# Antibody Fv design against a fungal ribosomal protein/NADH dehydrogenase domain

The target was a ribosomal protein/NADH dehydrogenase domain-containing protein from Fungi incertae sedis, and the sequence used may be one domain of it.

Target sequence: MTIGRFTQQLKELRIHCSQTAAGSKGTRDFVLNQFAQIKSANPTIPILVREAQNVEARVFGRYANGVERKIVLESLDESSVAEKIRQIVETAPSRAQV

Starting Fv: VH: EVQLQQSGVELVRAGSSVKMSCKASGYSIYYYASNWVKQRPGQGLEWIGYNIDFLGWKAYNEKFKGKTTLTVDKSSSTAYMQLRSLTSEDSAVYFCARLTSSPSSNSKGYWGQGTTLTVSS VL: DIQMTQIPSSLSASLGDRVSISCRASQDIRKALNWYQQKPDGTIKLLIYFSSKLNSGVPSRFSGSGSGTDYSLTISNLEQEDIATYFCQQTVEFPYTFGGGTKLEIK

Predicted structure:
């Protein structure tokens, strides 16, 4: 599955995971294998990857008008992580519409 | 066009150190893992480790931990591998590579041409 | 560590033949398997990634298949340029590991 251009309403993407914990493996694999392509396709949108010991793997999208969305990624495999991230970056909540 | 250009042949004495380079063009080395692979005749290919500078992440094959140091210089788009305390067992061809296992159709693997290291007594 | 067992270690075949190379992992690698070609001059390129996906610019006579622990590379209609050593590699977990290689010769 390929993640393309982000919705215009997305202002920031944040990914939290552990470099070592088992529940973050799918998220780590996603970052290692797909992040550079996604960043290249969306060069102006900040994408932050935060690592912490024992953190629940998750992704946040911040949108226009201060709207945020969170999706839990813990224990998902790489392809499921990619699908969840695609949802958050390719769509926007109705309240974020301008 | 993506290219990984490695430094030239190295002939070094046992006990010394060597630092070899891998210059990336056609992409930003900052965002991609730079992998290193050793090939001795009859030993096949061994993964040494990777470094991805943007994340501050490195991983080493335990066999090479303590022997190797992996670094990246973002400004010159160059990855480096240093080998220390060289022995004849370190004589090999060393490759840098950008590897992928992603099912995405835009993912591609790229390999440098290899650097031949010969360690003399 | 995941062991990758590759057979055969060498293979001799005729132009136009169809050959298959086997790669077995010591545990499930969930299709995270690549195939590489190393030409006699030492250069290496990616042929197949994620078990069965053909890399850009690779002729369609190369194909990959498999899942779980068992994978194969098939080369149809062998050509002179296919003289090379072929390696499989798992990328499911660190350390990444390679098969022992298959040296292909054309008789």
């Amino acid at each position: 599955m390929t993640i393309g251009r982000f919705t215009q309403q997305l202002k920031e993407l944040r990914i939290h995971c552990s470099q070592t914990a088992a529940g973050s493996k799918g998220t780590r694999d996603f970052v290692l294998n797909q992040f550079a392509q996604i960043k290249s396709a969306n060069p102006t949108i900040p994408i932050l990857v935060r690592e912490a010991q024992n953190v629940e793997a998750r992704v946040f999208g911040r949108y226009a008008n201060g709207v945020e969305r969170k999706i839990v990624l813990e224990s998902l495999d790489e392809s499921s992580v990619a699908e969840k991230i695609r949802q958050i970056v390719e769509t926007a909540p109705s309240r974020a519409q301008v | 066009e993506v290219q990984l250009q490695q430094s030239g042949v190295e002939l070094v004495r046992a006990g010394s150190s060597v630092k070899m380079s891998c210059k990336a063009s056609g992409y930003s080395i900052y965002y991609y893992a730079s992998n290193w692979v050793k090939q001795r005749p009859g030993q096949g290919l061994e993964w040494i480790g990777y470094n991805i500078d943007f994340l501050g992440w490195k991983a080493y094959n335990e066999k090479f931990k303590g022997k190797t140091t992996l670094t990246v210089d973002k400004s010159s788009s160059t990855a480096y591998m240093q080998l220390r305390s060289l022995t004849s067992e370190d004589s090999a061809v060393y490759f840098c590579a950008r590897l992928t296992s992603s099912p995405s159709s835009n993912s591609k693997g790229y390999w440098g041409q290899g650097t031949t290291l010969t360690v003399s007594s | 560590d995941i062991q990758m067992t590759q057979i055969p270690s060498s293979l001799s075949a005729s132009l136009g033949d169809r050959v298959s190379i086997s790669c077995r992992a010591s545990q499930d690698i969930r299709k995270a398997l690549n195939w590489y070609q190393q030409k006699p001059d030492g250069t290496i390129k990616l042929l197949i990634y994620f078990s069965s996906k053909l890399n850009s610019g690779v002729p369609s006579r190369f194909s990959g298949s498999g899942s779980g622990t068992d994978y194969s590379l098939t080369i149809s209609n062998l050509e002179q340029e296919d003289i090379a050593t072929y390696f499989c590699q798992q990328t499911v977990e660190f350390p990444y590991t390679f098969g022992g290689g298959t040296k292909l010769e054309i008789k």

The site combined helical residues (including K25, R28, D29, V31, L32, N33, F35, A36 and E78), strand residues C17, V49 and E51, and loop residues Q19 and T20. The starting Fv met it mainly through its heavy-chain CDRs.

Binder residues are marked VH or VL, unmarked residues belong to the target, and numbering is sequential along each chain. All structures and binding outcomes here were computed, and none was measured.

## Trial 1: VH I52V

VH I52, in CDR-H2, packed against L32. Shortening it to valine was expected to enhance affinity, and this design became the current lead. Valine kept the L32 contact, so the contacts alone did not explain the gain, though a smaller branched side chain may have fitted more easily.

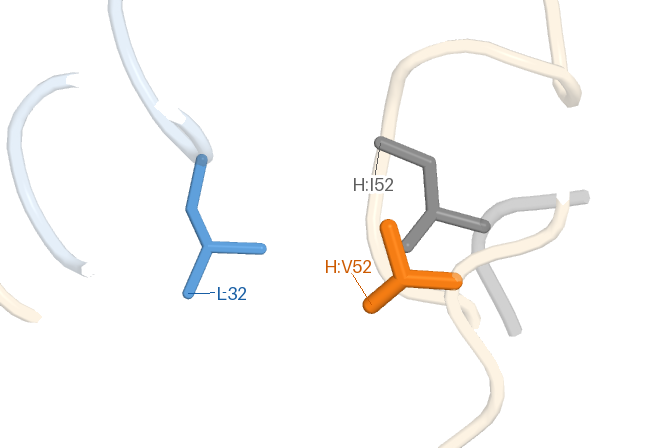
VH I52V beside L32, with the old side chain in gray, the new in orange and target residues in blue. Dashes in these pictures mark polar contacts in a single prediction; some don't hold up in repeat predictions, and the text doesn't count them.

## Trial 2: VH Y31L and L55W

VH Y31, in CDR-H1, lay against F35 and A36, while VH L55, in CDR-H2, touched V31 and V49. Together, the substitutions were expected to reduce affinity and were dropped. The leucine kept only A36, and the tryptophan added F35 to its partners. VH W57 gained V31 but lost E51. Either the missing tyrosine ring or added bulk in CDR-H2 could have been responsible.

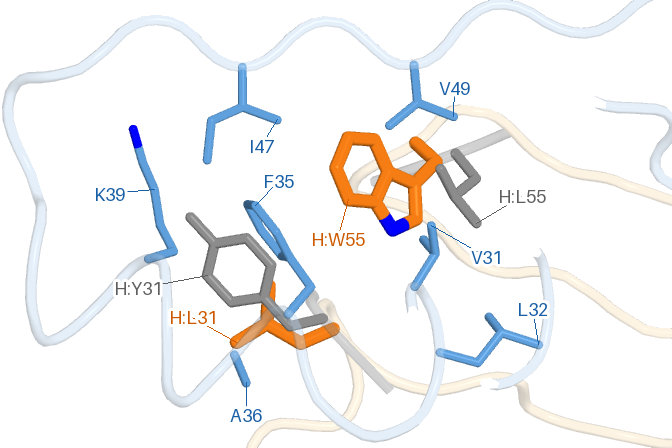
VH Y31L and L55W with V31, L32, F35, A36, K39, I47 and V49.

## Trial 3: VH W57Y and A59D

In CDR-H2, VH W57 spread across C17, Q19, R28 and E51, and VH A59 grazed Q19. The pair was expected to reduce affinity sharply, and the complex could no longer be modelled with confidence. A smaller ring may have covered this surface poorly, or the new negative charge may have been unwelcome.

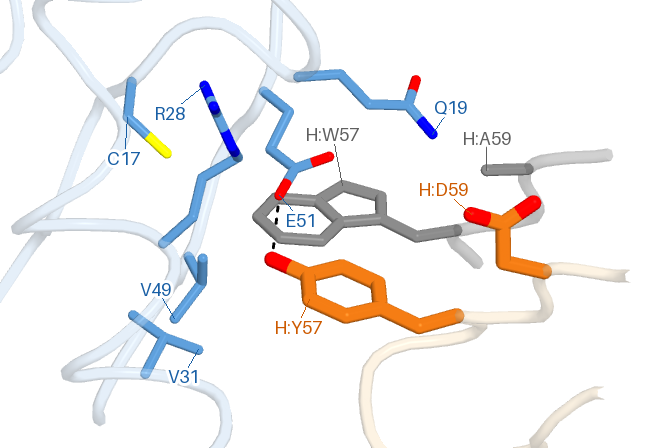
VH W57Y and A59D with C17, Q19, R28, V31, V49 and E51.

## Trial 4: VH T100R

VH T100, in CDR-H3, had no consistent contact with the target. With arginine there, expected affinity was essentially unchanged, and the current lead stood. The longer, charged side chain found no lasting partner either, which probably explained its neutrality.

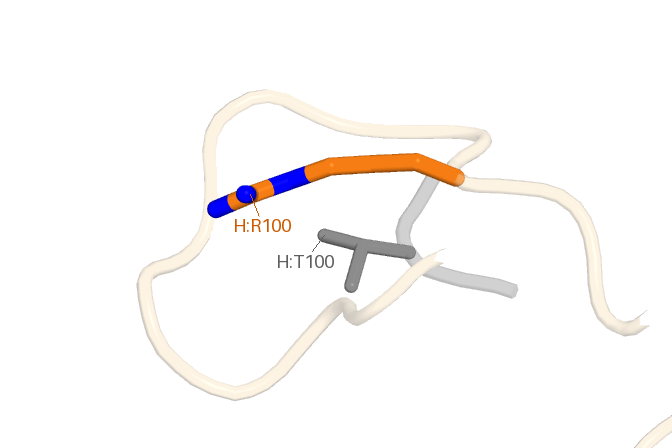
VH T100R, with no target residue close enough to draw.

## Trial 5: VH K58Q

VH K58, in CDR-H2, formed a backbone hydrogen bond with Q19. Glutamine was expected to leave affinity about the same and was not kept. It only brushed Q19, suggesting that neither the bond nor the positive charge contributed much.

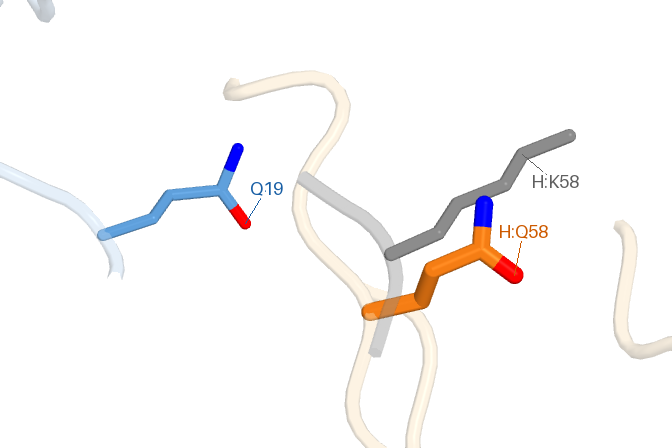
VH K58Q beside Q19.

## Trial 6: VH F54L

The ring of VH F54, in CDR-H2, rested on V31 and F35. Leucine was expected to reduce affinity, so phenylalanine stayed. The leucine held F35 but not V31, and VH Y31 also lost F35, although VH W57 picked up V49. Hydrophobicity alone seemed insufficient without the breadth of the ring.

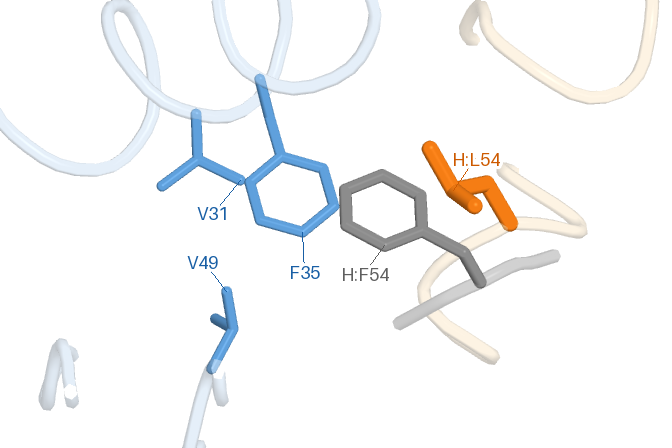
VH F54L with V31, F35 and V49.

## Trial 7: VH F54A

The same ring, lying on V31 and F35, was next cut back to a methyl group. This too was expected to reduce affinity. Alanine scarcely reached F35, and VH V52 lost L32. VH L55 gained F35 and VH W57 gained V31 and V49, but these neighbours apparently could not replace the ring.

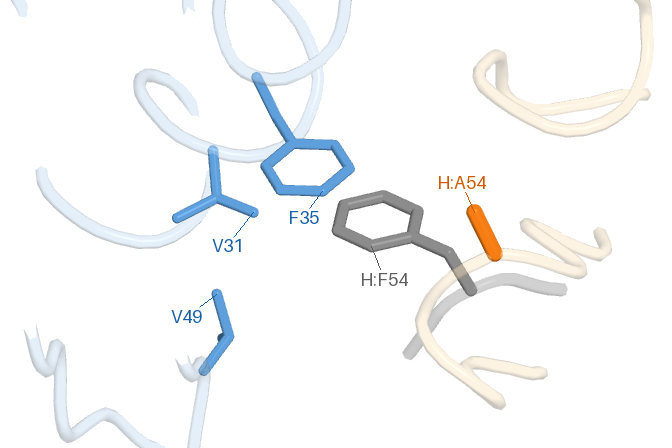
VH F54A with V31, F35 and V49.

## Trial 8: VH K58L

Leucine replaced VH K58, the residue with a backbone hydrogen bond to Q19. No appreciable change in affinity was expected, and lysine was retained. Like glutamine, leucine made only glancing contact with Q19. Charged, polar and nonpolar side chains thus all appeared acceptable here.

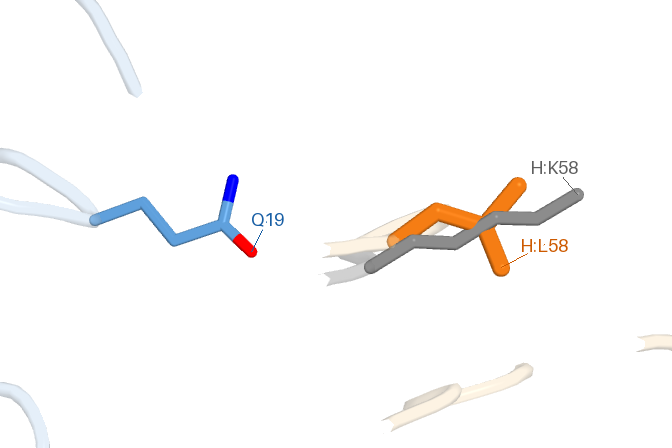
VH K58L beside Q19.

## Trial 9: VH S107V and VL V92Y

VH S107, in CDR-H3, lightly touched N33, and VL V92, in CDR-L3, was similarly marginal at K25. Expected affinity held level, and neither substitution was adopted. The valine remained peripheral, while the tyrosine packed against K25 and formed a backbone hydrogen bond with it. Contact with a flexible lysine may have been worth little.

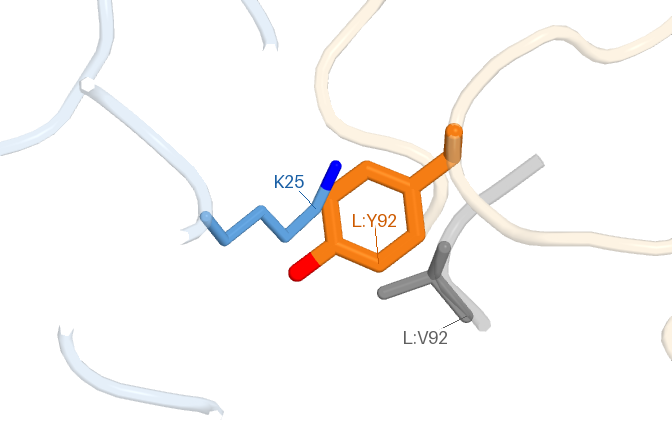
VL V92Y beside K25.

## Trial 10: VH Y31W

VH Y31 covered F35 and A36. Enlarging it to tryptophan was expected to have little effect on affinity, so tyrosine remained. Tryptophan preserved those contacts and reached K39, and VH S101 gained a hydrogen bond to D29. Either aromatic ring seemed adequate, with no evident reward for extra reach.

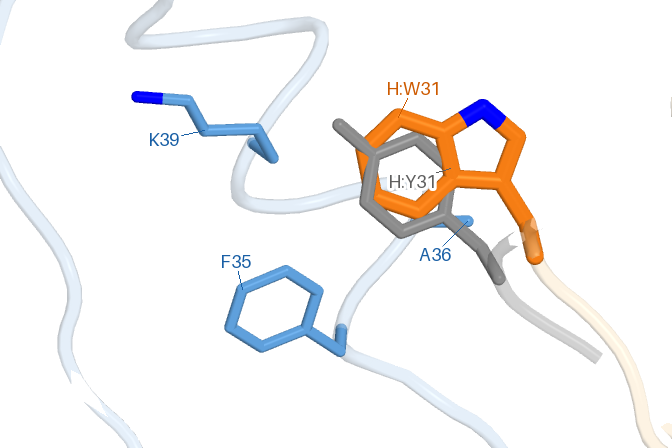
VH Y31W with F35, A36 and K39.

## Trial 11: VH S102D and S104G

In CDR-H3, VH S102 hydrogen-bonded to N33 and E78, while VH S104 skimmed Q34 and E78. The pair left expected affinity much as it was and was not carried forward. The aspartate had no stable partner, the glycine just reached T2, and VL T91 gained a backbone hydrogen bond with K25. The serine's bonds may have been dispensable, or their loss offset.

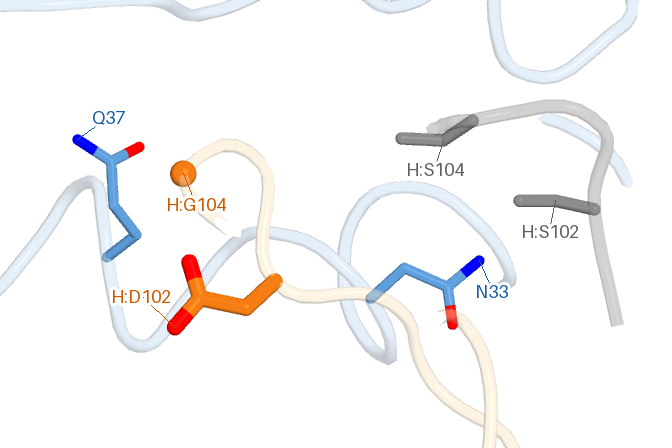
VH S102D and S104G with N33 and Q37, the old binder laid onto the new pose.

## Trial 12: VH Y31S

Serine took the place of the VH Y31 ring that lay on F35 and A36. The substitution was expected to reduce affinity and was set aside. Serine only grazed L32 and A36, and new hydrogen bonds from VH S101 to K25 and D29 did not compensate. Given that tryptophan was tolerated, the position appeared to need a side chain able to cover F35.

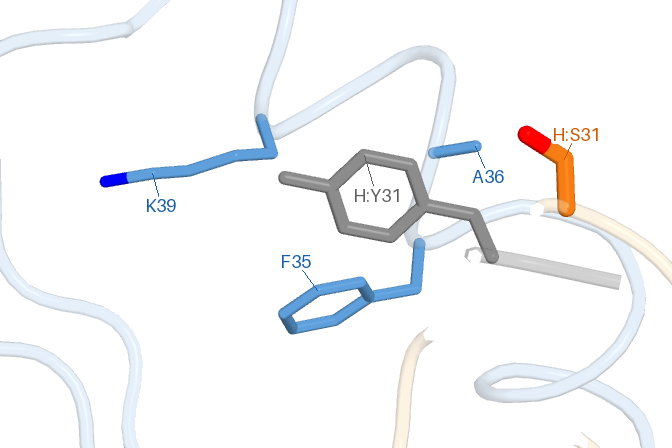
VH Y31S with F35, A36 and K39.

## Trial 13: VH V52W

VH V52 sat against L32. A large reduction in affinity was expected with tryptophan, and no reliable binding arrangement emerged. Since valine had also outperformed isoleucine, the likeliest explanation was a space too tight for bulky side chains.

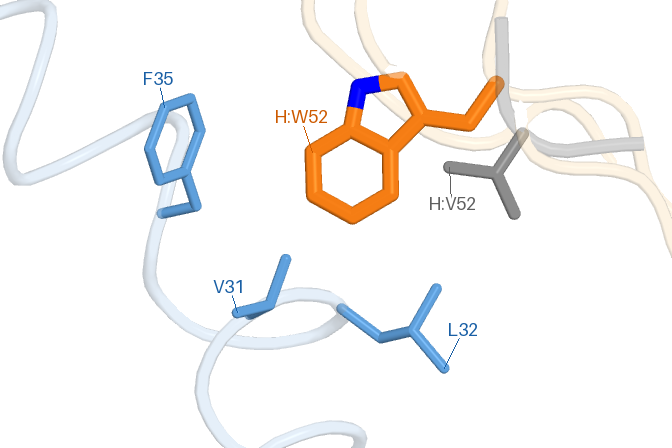
VH V52W with V31, L32 and F35.

## Trial 14: VH S104F

VH S104 made only faint contact with Q34 and E78. Phenylalanine was expected neither to enhance nor to reduce affinity noticeably, and the current lead stood. Its ring settled on E78 and S79, polar residues that probably offered little hydrophobic surface to bury.

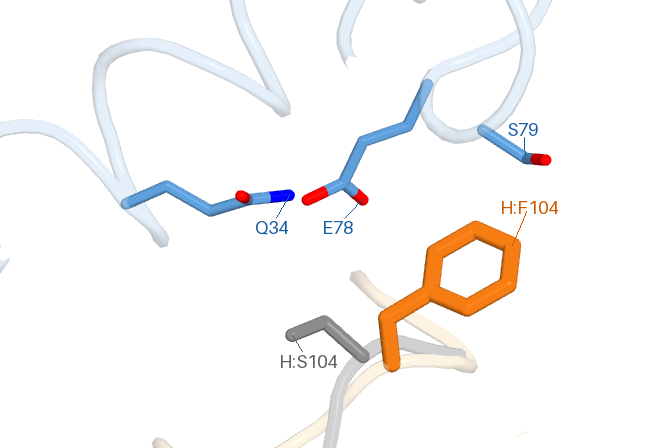
VH S104F with Q34, E78 and S79.

## Trial 15: VH Y32N and L55R

VH Y32, in CDR-H1, packed on A36, and VH L55 on V31 and V49. The combination was expected to enhance affinity greatly and became the current lead. The asparagine made no persistent contact. The arginine still lay along V49, hydrogen-bonded to its backbone and formed a salt bridge with E51. VH F54 also gained L32 and V49, and VH Y50 bonded to the backbone of Q19.

Arginine plausibly suited this strand because its aliphatic stem could pack while its charged tip met a carbonyl and a carboxylate. Neither substitution was tested alone, however, so the credit could not be divided.

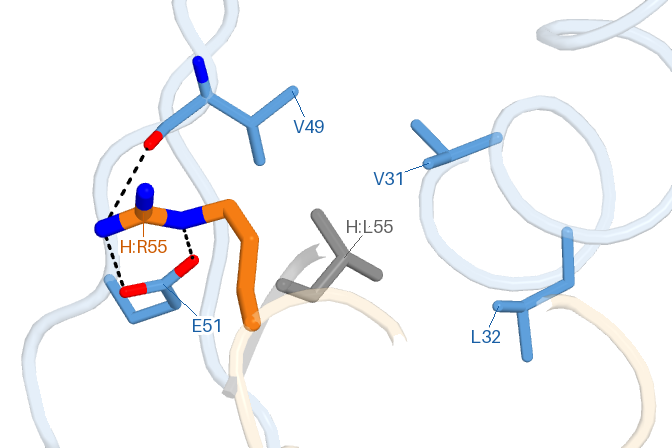
VH L55R with V31, L32, V49 and E51.

## Trial 16: VH R55E

VH R55 engaged the side chain and backbone of V49 and paired with E51. Reversing its charge was expected to reduce affinity severely, and the model gave no trustworthy placement of the Fv. Glutamate could not donate the hydrogen bond and would probably have been repelled by E51. This supported a role for charge here, without showing what VH Y32N had contributed.

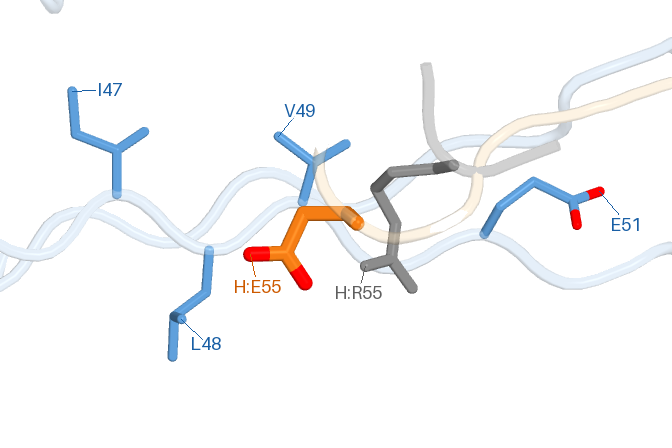
VH R55E with I47, L48, V49 and E51.

## Trial 17: VH S102G and VL V92Y

In the current lead, VH S102 packed against D29 and hydrogen-bonded to E78, while VL V92 hardly met K25. These substitutions were expected to reduce affinity and were not kept. The glycine only brushed N33, the tyrosine formed a backbone hydrogen bond with K25, and the Fv shifted.

VH Y31 gained K39, VH Y50 gained L32 and VH S101 bonded to N33. However, CDR-H2 lost the contacts of VH Y50 with Q19, VH V52 with L32 and VH F54 with V31. That disturbance may have caused the decline. Both positions had tolerated changes in earlier pairs, so neither substitution could be singled out.

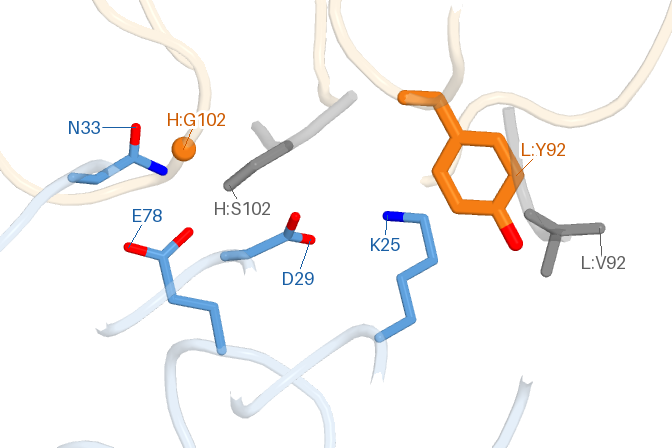
VH S102G and VL V92Y with K25, D29, N33 and E78.

## The resulting design

The best design came from trial 15 and carried VH Y32N, I52V and L55R. It was expected to enhance affinity greatly relative to the starting Fv, and its interface was modelled with confidence.

Final Fv: VH: EVQLQQSGVELVRAGSSVKMSCKASGYSIYYNASNWVKQRPGQGLEWIGYNVDFRGWKAYNEKFKGKTTLTVDKSSSTAYMQLRSLTSEDSAVYFCARLTSSPSSNSKGYWGQGTTLTVSS VL: DIQMTQIPSSLSASLGDRVSISCRASQDIRKALNWYQQKPDGTIKLLIYFSSKLNSGVPSRFSGSGSGTDYSLTISNLEQEDIATYFCQQTVEFPYTFGGGTKLEIK

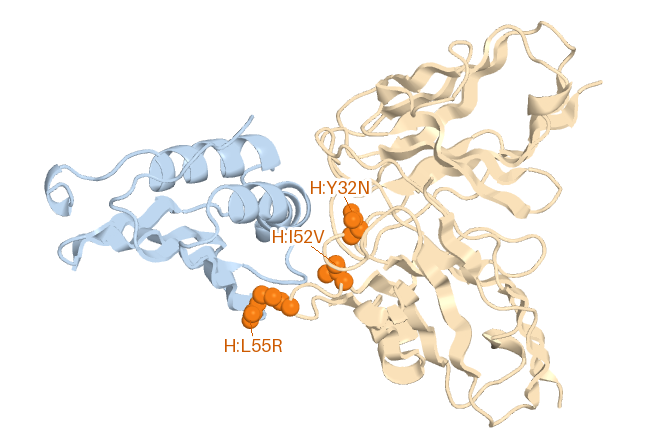
The final complex, with the target in pale blue, the binder in pale orange and side chains differing from the start as orange spheres.

## What the target wanted from a binder

The predictions favored an interface centred on CDR-H2 and the hydrophobic patch of V31, L32, F35 and V49. They preferred a compact valine at VH 52 against L32, phenylalanine at VH 54 across the patch, and an aromatic ring at VH 31 over F35 and A36. The best design, which also had asparagine at VH 32, placed arginine at VH 55 against V49 and E51. VH W57 spanned the surface from C17 and Q19 to V49 and E51 and appeared worth keeping, though it was never changed alone.

The predictions argued against bulk at VH 52, a negative charge at VH 55, smaller side chains at VH 54, serine at VH 31, and combining VH W57Y with A59D. VH 58, 100 and 104 tolerated the substitutions tried, and added contacts around K25, K39 or E78 brought no expected gain. Changes in CDR-H3 and CDR-L3 seemed safe only while the CDR-H2 packing stayed in place.